Mutating a minibinder against archaeal ribosomal protein L1

The target was the 50S ribosomal protein L1 from Archaea.

Target sequence: MKIEQAIAEMKKNVGKRNFVQSYDVVFLLQNIDVKKPDQRIKLEVILPHSPFKKPHSLAVIAKTTTNLGKISYQQGLDVIEPIYLESIAQDKKKIKHLANKFDAFLCDVVEVRTMARILGAFLGPKNKMPLMVSGAEANLAQHIKKISRIVRLSTGMQMQLQTLFGYEKMDDSQLIENFNAVVAAVLAKLPKGRTQLKKVFIKQTMAAPVAVEI

Starting minibinder: AWRRIIRLLKTTKDVEEIIRTIIRTVKSMSRRTAIRFMKRLIRELKKSNIKLDLKTFTRLIFELREFIERKK

The two are predicted to dock like this:
């Protein structure tokens, strides 16, 4: 069934709850061997509409002497001084707590090595590696908007790609636009294109999947 | 003054008390002396197991720099 009908079918398969449901898309792959590291697929997609039902808690890794750090601090964002990262570098509990506390990170490009050394092992597995920004940046709102629309997909050891593409309260037109953006990005990443897609599903968390024709 | 400041930084205390104490300490200094004080403070923060939370740490660094920039 087409994406419009599949969304309607997905929405009627779950009993009413008092919480907002998230919607996922799943791509089953074929004609690819994910046991070979060079055939594993990893991609990042900037969606037209934020797929997240809650605003991200955001931290900015920058010196407060930079324009990025100063404007972030003045706007009330959590700013992580590189000196702070160095002061906790030997305390894995504090590093893990910091990595878990925030949903997303911006990082001044000049601090990438310090960030990667101290936070990388905790942020990488959680798909929280920061969006890199110039320390001279004056337009923070643009980067906040961008990071709220990024989704990441990777095969790992399974022959599939999966990501969030929306939530229950989004308009169907926004869900369709996000779905189409993910499909286009996945097809562009597949070396042999559509022949490497076996099936595409959409689903709510904890619910049965609905097959989609693309 | 350094013993008092280091003791204050090693304990988790009211943010206002920490900032007030440090600003009071640098208030009587020349701009040049205050800059040297700040460089030493940053060096101590890097090597010490300081128990400041993230917001307190960032606020301290920001407010101290702003105060020093305004000294004559």
């Amino acid at each position: 069934m087409k994406i419009e009908q599949a969304i309607a079918e997905m929405k009627k398969n779950v009993g009413k709850r008092n919480f907002v449901q998230s919607y996922d898309v799943v791509f089953l792959l074929q004609n690819i061997d994910v046991k070979k590291p060079d055939q594993r697929i990893k991609l990042e997609v900037i969606l037209p509409h934020s797929p997240f039902k809650k605003p991200h808690s955001l931290a900015v890794i920058a010196k407060t002497t930079t324009n990025l750090g100063k404007i972030s601090y003045q706007q009330g964002l959590d700013v992580i001084e590189p000196i702070y990262l160095e002061s906790i570098a030997q305390d894995k509990k504090k590093i893990k707590h910091l990595a878990n506390k925030f949903d997303a990170f911006l990082c001044d490009v000049v601090e990438v090595r310090t960030m990667a050394r101290i936070l990388g092992a905790f942020l990488g597995p959680k798909n929280k590696m920061p969006l890199m920004v110039s320390g001279a940046e004056a337009n923070l709102a643009q980067h906040i908007k961008k990071i709220s629309r990024i989704v990441r997909l990777s095969t790992g050891m399974q022959m599939q790609l999966q990501t969030l593409f929306g939530y229950e309260k989004m308009d169907d037109s926004q869900l369709i636009e996000n779905f189409n953006a993910v499909v286009a990005a996945v097809l562009a990443k597949l070396p042999k294109g559509r022949t490497q897609l076996k099936k595409v599903f959409i689903k709510q968390t904890m619910a049965a999947p609905v097959a989609v024709e693309i | 003054a350094w013993r008092r400041i280091i003791r204050l930084l090693k304990t988790t205390k009211d943010v206002e008390e920490i900032i007030r104490t440090i600003i009071r300490t640098v208030k009587s200094m020349s701009r040049r002396t205050a800059i040297r004080f700040m460089k030493r403070l940053i060096r101590e923060l890097k090597k010490s197991n300081i128990k400041l939370d993230l917001k307190t740490f960032t606020r301290l660094i920001f407010e101290l720099r702003e105060f020093i920039e305004r000294k004559k």

Every structure and outcome described here came from a prediction, not from an experiment.

Round 1. The starting design, as the first incumbent, received L54F+F62Y in helix 4. Binder Leu54 had rested against target Ile80, Tyr84 and Phe102, and binder Phe62 against target Thr64, Lys70 and Tyr73. Predicted binding improved, and the variant became the incumbent. Phe54 kept the leucine's partners and also reached target Asp78, Val79, Leu98 and Lys101, while Tyr62 left Lys70 and hydrogen-bonded to target Gln74. Fuller coverage of a largely hydrophobic patch or the new hydroxyl could have helped, but the pairing left the credit unassigned.

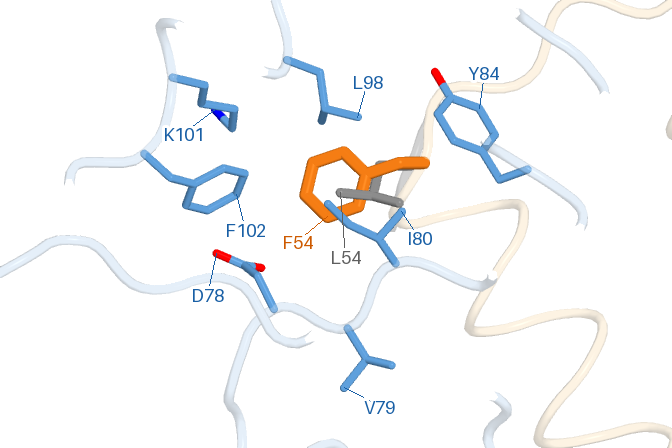
L54F among target Ile80, Tyr84, Leu98 and Phe102, with the old side chain gray, the new one orange and target residues blue. These views use one predicted model apiece and draw its polar contacts as dashes; the text counts only contacts that most of the models share.

Round 2. K55R replaced the binder lysine that formed a salt bridge with target Asp78. Put simply, the variant was predicted to stick just as before, and the incumbent stayed. Arg55 preserved the bridge but lay close to the positive charge of target Lys101, which may have offset any benefit from its broader charged group.

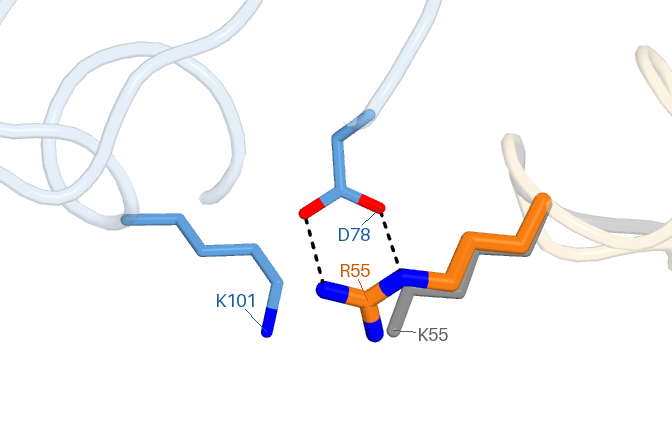
K55R beside target Asp78 and Lys101.

Round 3. F57H+R65E changed binder Phe57, which lay against target Ile83 and Tyr84, and binder Arg65, which in the incumbent contacted only target Thr65. The modelled grip was kept as it was, and neither mutation was adopted. His57 and Glu65 retained those partners. Elsewhere, binder Lys46 gained contact with target Glu86, and binder Ile42 lost target Ile83. That even a charge reversal was tolerated suggested that position 65 did not need to be positive.

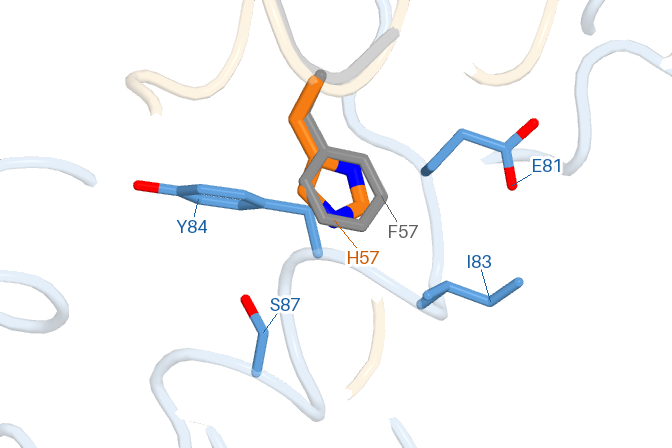
F57H with target Glu81, Ile83, Tyr84 and Ser87.

Round 4. Next came T58E+I61H. Binder Thr58 had nestled against target Tyr73, Val79 and Glu81, hydrogen-bonding to the Val79 backbone, and binder Ile61 had leaned on Glu81. The predicted change in binding was a large decrease, so the variant was discarded. It could not be placed reliably on the target, leaving no contacts to interpret. A longer, negative side chain at 58 may have been crowded and repelled near target Asp78 and Glu81, although His61 could also have been responsible.

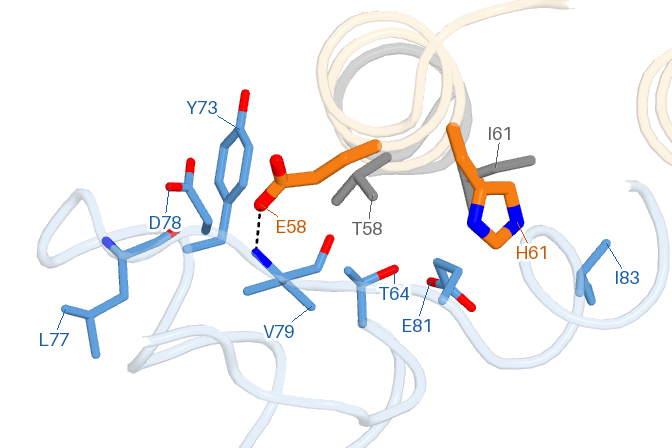
T58E+I61H with target Tyr73, Asp78, Val79 and Glu81.

Round 5. I42K+R65N altered binder Ile42, which sat in helix 3 against target Ile83, and binder Arg65, next to target Thr65. Of the two designs, the better predicted binder was the variant, which took over as incumbent. Lys42 and Asn65 kept the same partners. Meanwhile, binder Lys46 met target Glu86, and binder Ile50 gained contact with target Ser87 and a backbone hydrogen bond to target Lys94. The binder may have settled a little differently, but the contacts did not show which mutation mattered.

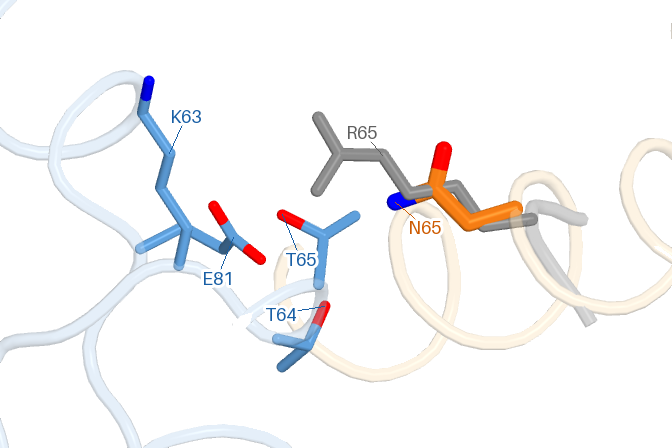
R65N near target Lys63, Thr64, Thr65 and Glu81.

Round 6. K55R+F57W changed binder Lys55, the partner of target Asp78, and binder Phe57, then touching target Glu81, Ile83 and Tyr84. Computed binding remained comparable, and the incumbent was retained. Arg55 again bridged to Asp78 near target Lys101, while Trp57 exchanged Glu81 for target Ser87. Binder Ile50 lost its contacts, and binder Thr58 lost Glu81. The larger ring apparently redistributed the packing without adding much.

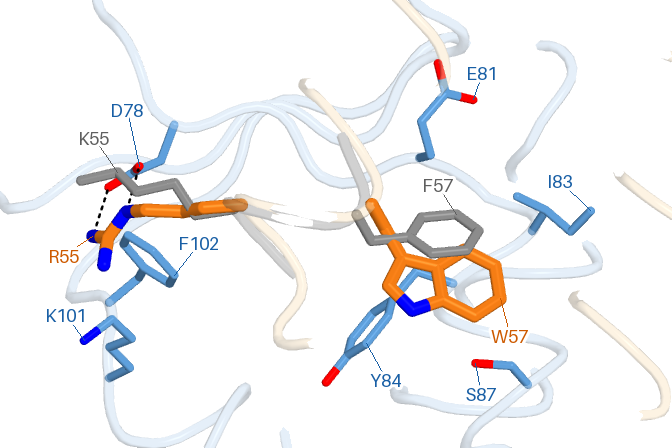
F57W+K55R with target Asp78, Ile83, Tyr84, Ser87 and Lys101.

Round 7. S48H+F54V replaced binder Ser48, a loop residue that grazed target Ser87, and binder Phe54, which spanned the target patch around Ile80, Tyr84, Leu98 and Phe102. In short, the variant was expected to stick about as tightly as before, and it was not kept. His48 stayed peripheral, and Val54 held only Ile80, Tyr84 and Leu98. The bridge from binder Lys55 to target Asp78 disappeared, while one formed between binder Glu69 and target Lys70. That bridge may have compensated, or the core of the patch may have been enough.

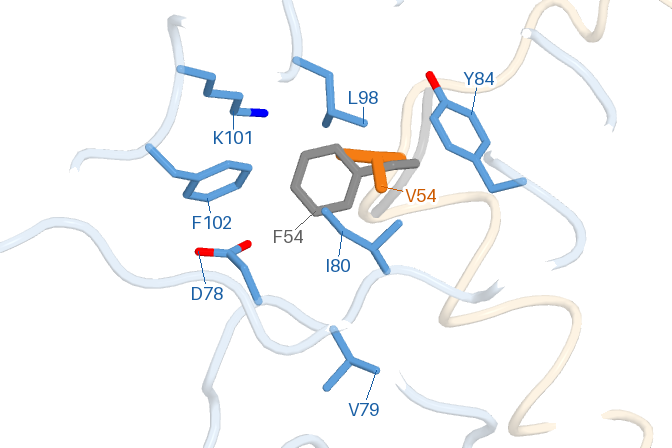
F54V facing target Ile80, Tyr84, Leu98 and Phe102.

Round 8. N49D+K55R altered binder Asn49, a loop residue hydrogen-bonded to target Lys94, and binder Lys55, paired with target Asp78. The predicted grip neither tightened nor loosened, so the incumbent stood. Asp49 turned the hydrogen bond into a salt bridge, Arg55 held Asp78 while again approaching target Lys101, and binder Glu69 paired with target Lys70. Exposed charge pairs often yield little because water already solvates both partners well, which may have been the case here.

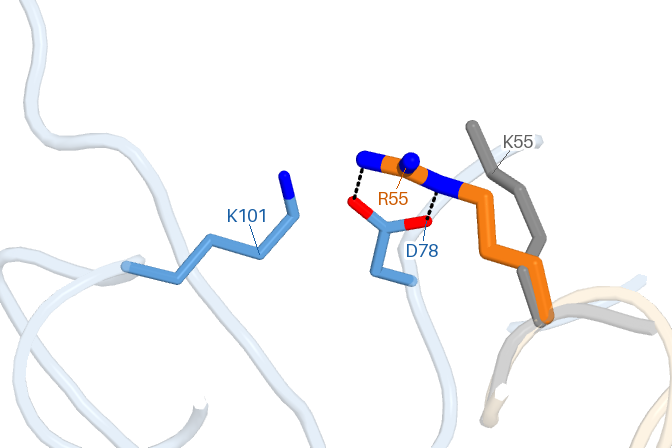
K55R with target Asp78 and Lys101.

Round 9. R59V+E66Y changed helix 4, where binder Arg59 brushed target Tyr73 and binder Glu66 formed a salt bridge with target Lys70. The computed effect on binding was a steep drop, and the variant was set aside. No dependable binding arrangement emerged. Tyrosine could not supply the negative charge that had matched Lys70, and valine, branched close to the backbone, may have destabilized the helix. Either could have caused the loss.

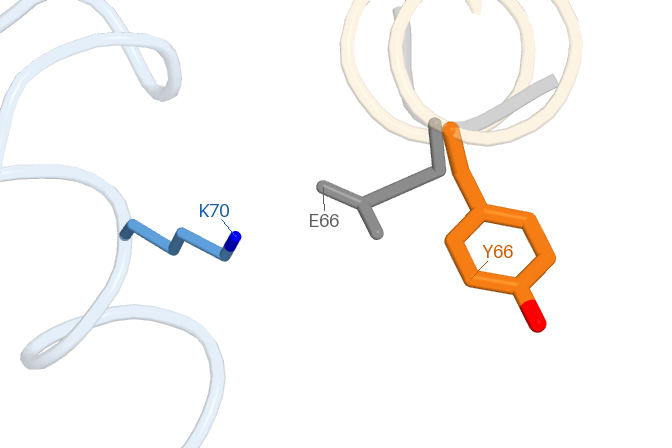
E66Y near target Lys70, with the variant laid onto the earlier design's pose.

Round 10. L52M+I61L exchanged binder Leu52, a loop residue just within reach of target Tyr84, and binder Ile61, which rested on target Glu81. Between incumbent and variant, neither was the better predicted binder, so nothing was carried forward. Met52 and Leu61 reproduced the old contacts, although binder Ile50 lost its own and binder Tyr62 regained target Lys70. These conservative hydrophobic swaps probably presented much the same surface.

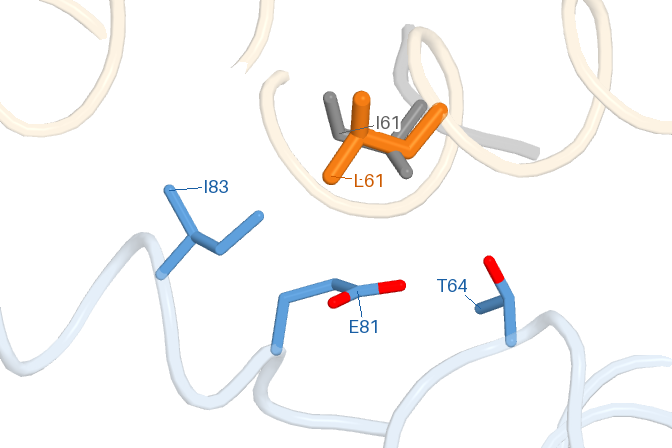
I61L with target Thr64, Glu81 and Ile83.

Round 11. N65S shortened binder Asn65, which lay against target Thr65. Predicted binding remained comparable, and the asparagine stayed. Ser65 only skimmed Thr65, binder Ile50 again lost its contacts, and binder Glu69 bridged to target Lys70. Together with the earlier tolerance of glutamate, this suggested that close packing at position 65 contributed little.

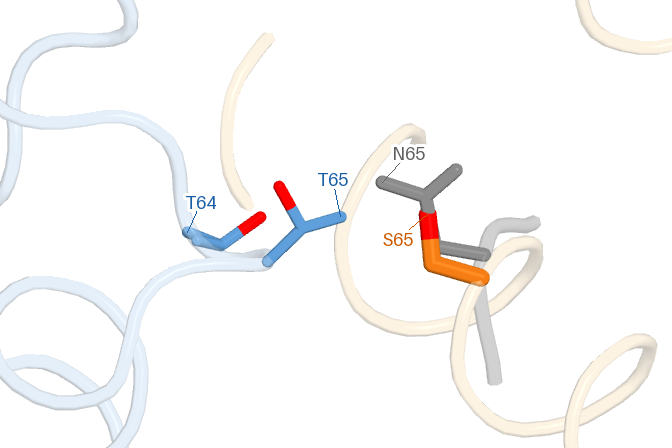
N65S beside target Thr64 and Thr65.

Round 12. F54H put a smaller, polar ring in place of binder Phe54, which touched target Asp78, Val79, Ile80, Tyr84, Leu98, Lys101 and Phe102. Simply put, the modelled binder stuck just as before, and Phe54 was retained. His54 covered most of the same patch and hydrogen-bonded to Asp78, while binder Lys55 lost its bridge to that aspartate. One polar interaction seemed to have replaced another.

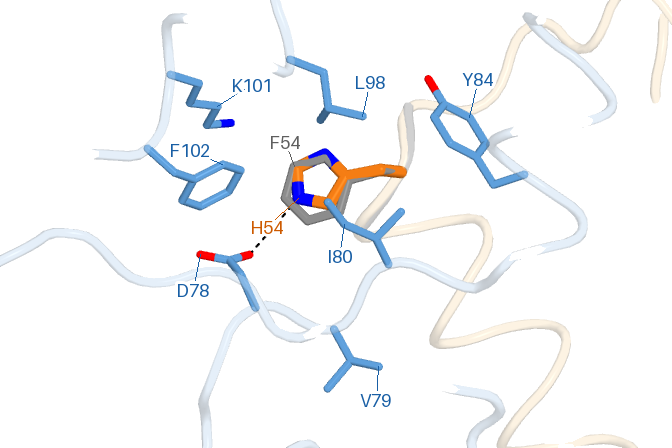
F54H among target Asp78, Ile80, Tyr84, Leu98 and Phe102.

Round 13. S48G removed the side chain of binder Ser48, in the loop at the fringe of target Ser87. The binder's predicted grip was thereby tightened, and the variant became the incumbent. The contacts did not explain this: Gly48 remained marginal, binder Ile50 lost target Ser87 and Lys94, and binder Phe54 lost target Val79. Glycine can adopt backbone angles that strain other residues, so it may have eased the turn after helix 3.

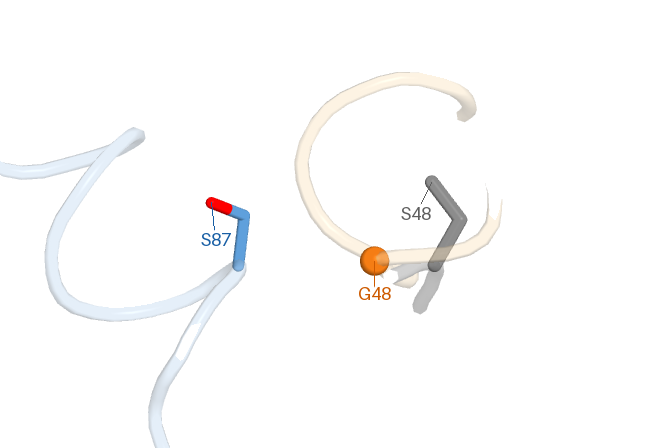
S48G next to target Ser87.

Round 14. L45S+T58Y changed binder Leu45, in helix 3 and scarcely reaching target Ser87, and binder Thr58, still seated on target Tyr73, Val79 and Glu81. The predicted change in binding was a decrease, and the incumbent remained. Ser45 made only glancing contacts. Tyr58 spread to target Thr64, Gly69 and Ile80, moving the backbone hydrogen bond from Val79 to Gly69, while binder Ile61 lost Glu81 and binder Asn65 lost target Thr65. The bulky ring may have displaced its neighbors, or losing Leu45 may have weakened the binder's fold.

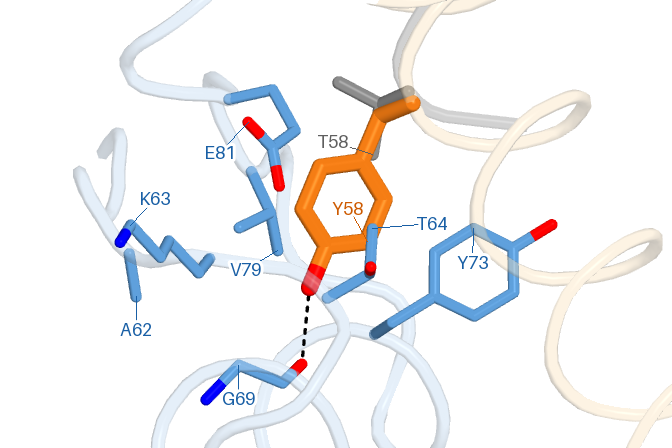
T58Y with target Thr64, Gly69, Tyr73, Val79 and Glu81.

Round 15. W2L+K46R replaced binder Trp2, which had no lasting target contact in helix 1, and binder Lys46, which touched target Glu86 from helix 3. Neither design came out ahead in predicted binding, so the incumbent was kept. Leu2 likewise made no steady contact, while Arg46 reached target Ile83 and formed a salt bridge with Glu86. As in round 8, an added charge pair seemed to be worth little.

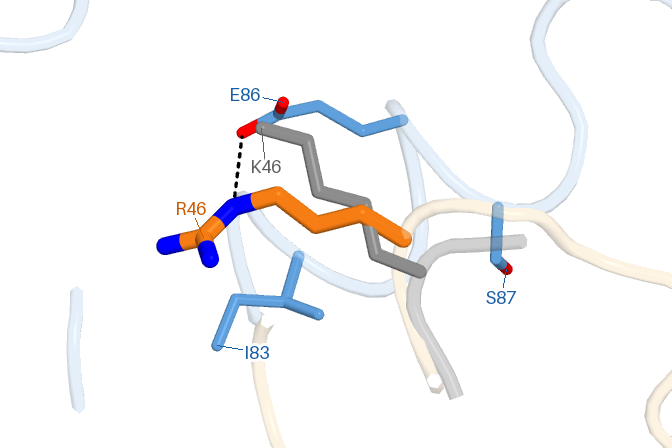
K46R with target Ile83, Glu86 and Ser87.

Round 16. S28G+T58A trimmed binder Ser28, in helix 2 with no steady target partner, and binder Thr58, with its packing and its hydrogen bond to the backbone of target Val79. Computed binding remained comparable, and the variant was not adopted. Gly28 stayed out of contact, and Ala58 touched only target Tyr73. Binder Phe57 gained target Glu81, while binder Phe54 lost target Ile80. The hydrogen bond thus appeared dispensable, hinting that rounds 4 and 14 had suffered from bulk at 58 or from the accompanying mutations.

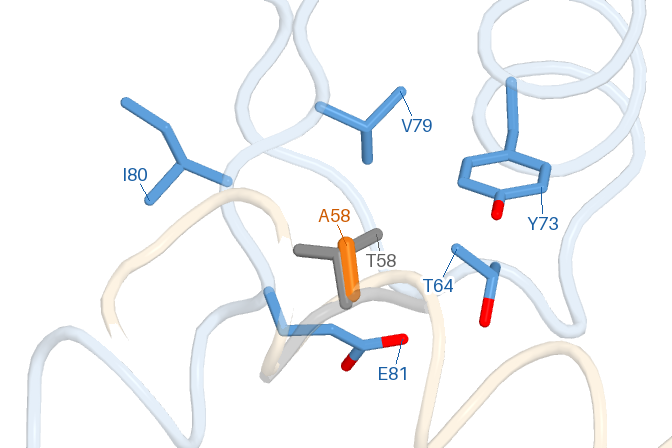
T58A with target Tyr73, Val79, Ile80 and Glu81.

The best design overall came from round 13. It carried I42K+S48G+L54F+F62Y+R65N and was predicted to bind far better than the starting design, with a confidently modelled interface.

Final minibinder: AWRRIIRLLKTTKDVEEIIRTIIRTVKSMSRRTAIRFMKRLKRELKKGNIKLDFKTFTRLIYELNEFIERKK

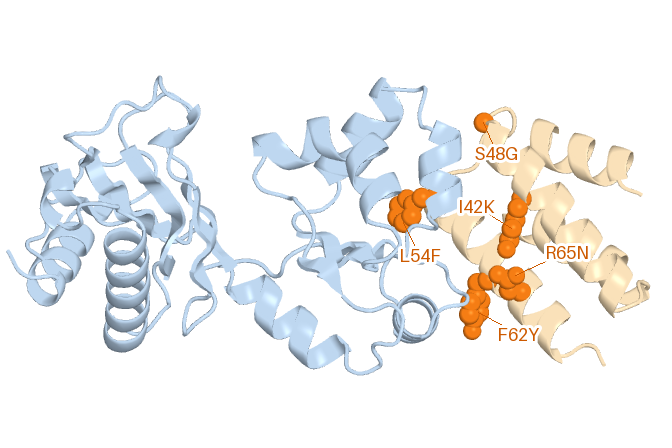
The final complex, with the target pale blue, the binder pale orange and side chains that differ from the start as orange spheres.

The predictions favored an interface carried by binder helix 4. Position 54 suited a side chain able to cover target Ile80, Tyr84 and Leu98: phenylalanine reached broadly, though histidine and valine were tolerated. Rings of several sizes served at 57, against target Ile83 and Tyr84, and isoleucine or leucine served at 61, against target Glu81. Position 58 favored a small residue facing target Tyr73. The best design also had Tyr62 hydrogen-bonded to target Gln74, Lys55 paired with target Asp78, and Glu66 paired with target Lys70. Outside that helix, binder Lys42 and Lys46 met target Ile83 and Glu86, and glycine at loop position 48 gave the only predicted gain traceable to a single mutation. Position 65 accepted varied polar residues.

The predictions argued against bulky or acidic residues at binder position 58, and against giving up Glu66. Those mutations came paired with I61H, L45S or R59V, which therefore deserved equal caution. Extra peripheral salt bridges and more numerous contacts did not by themselves improve predicted binding.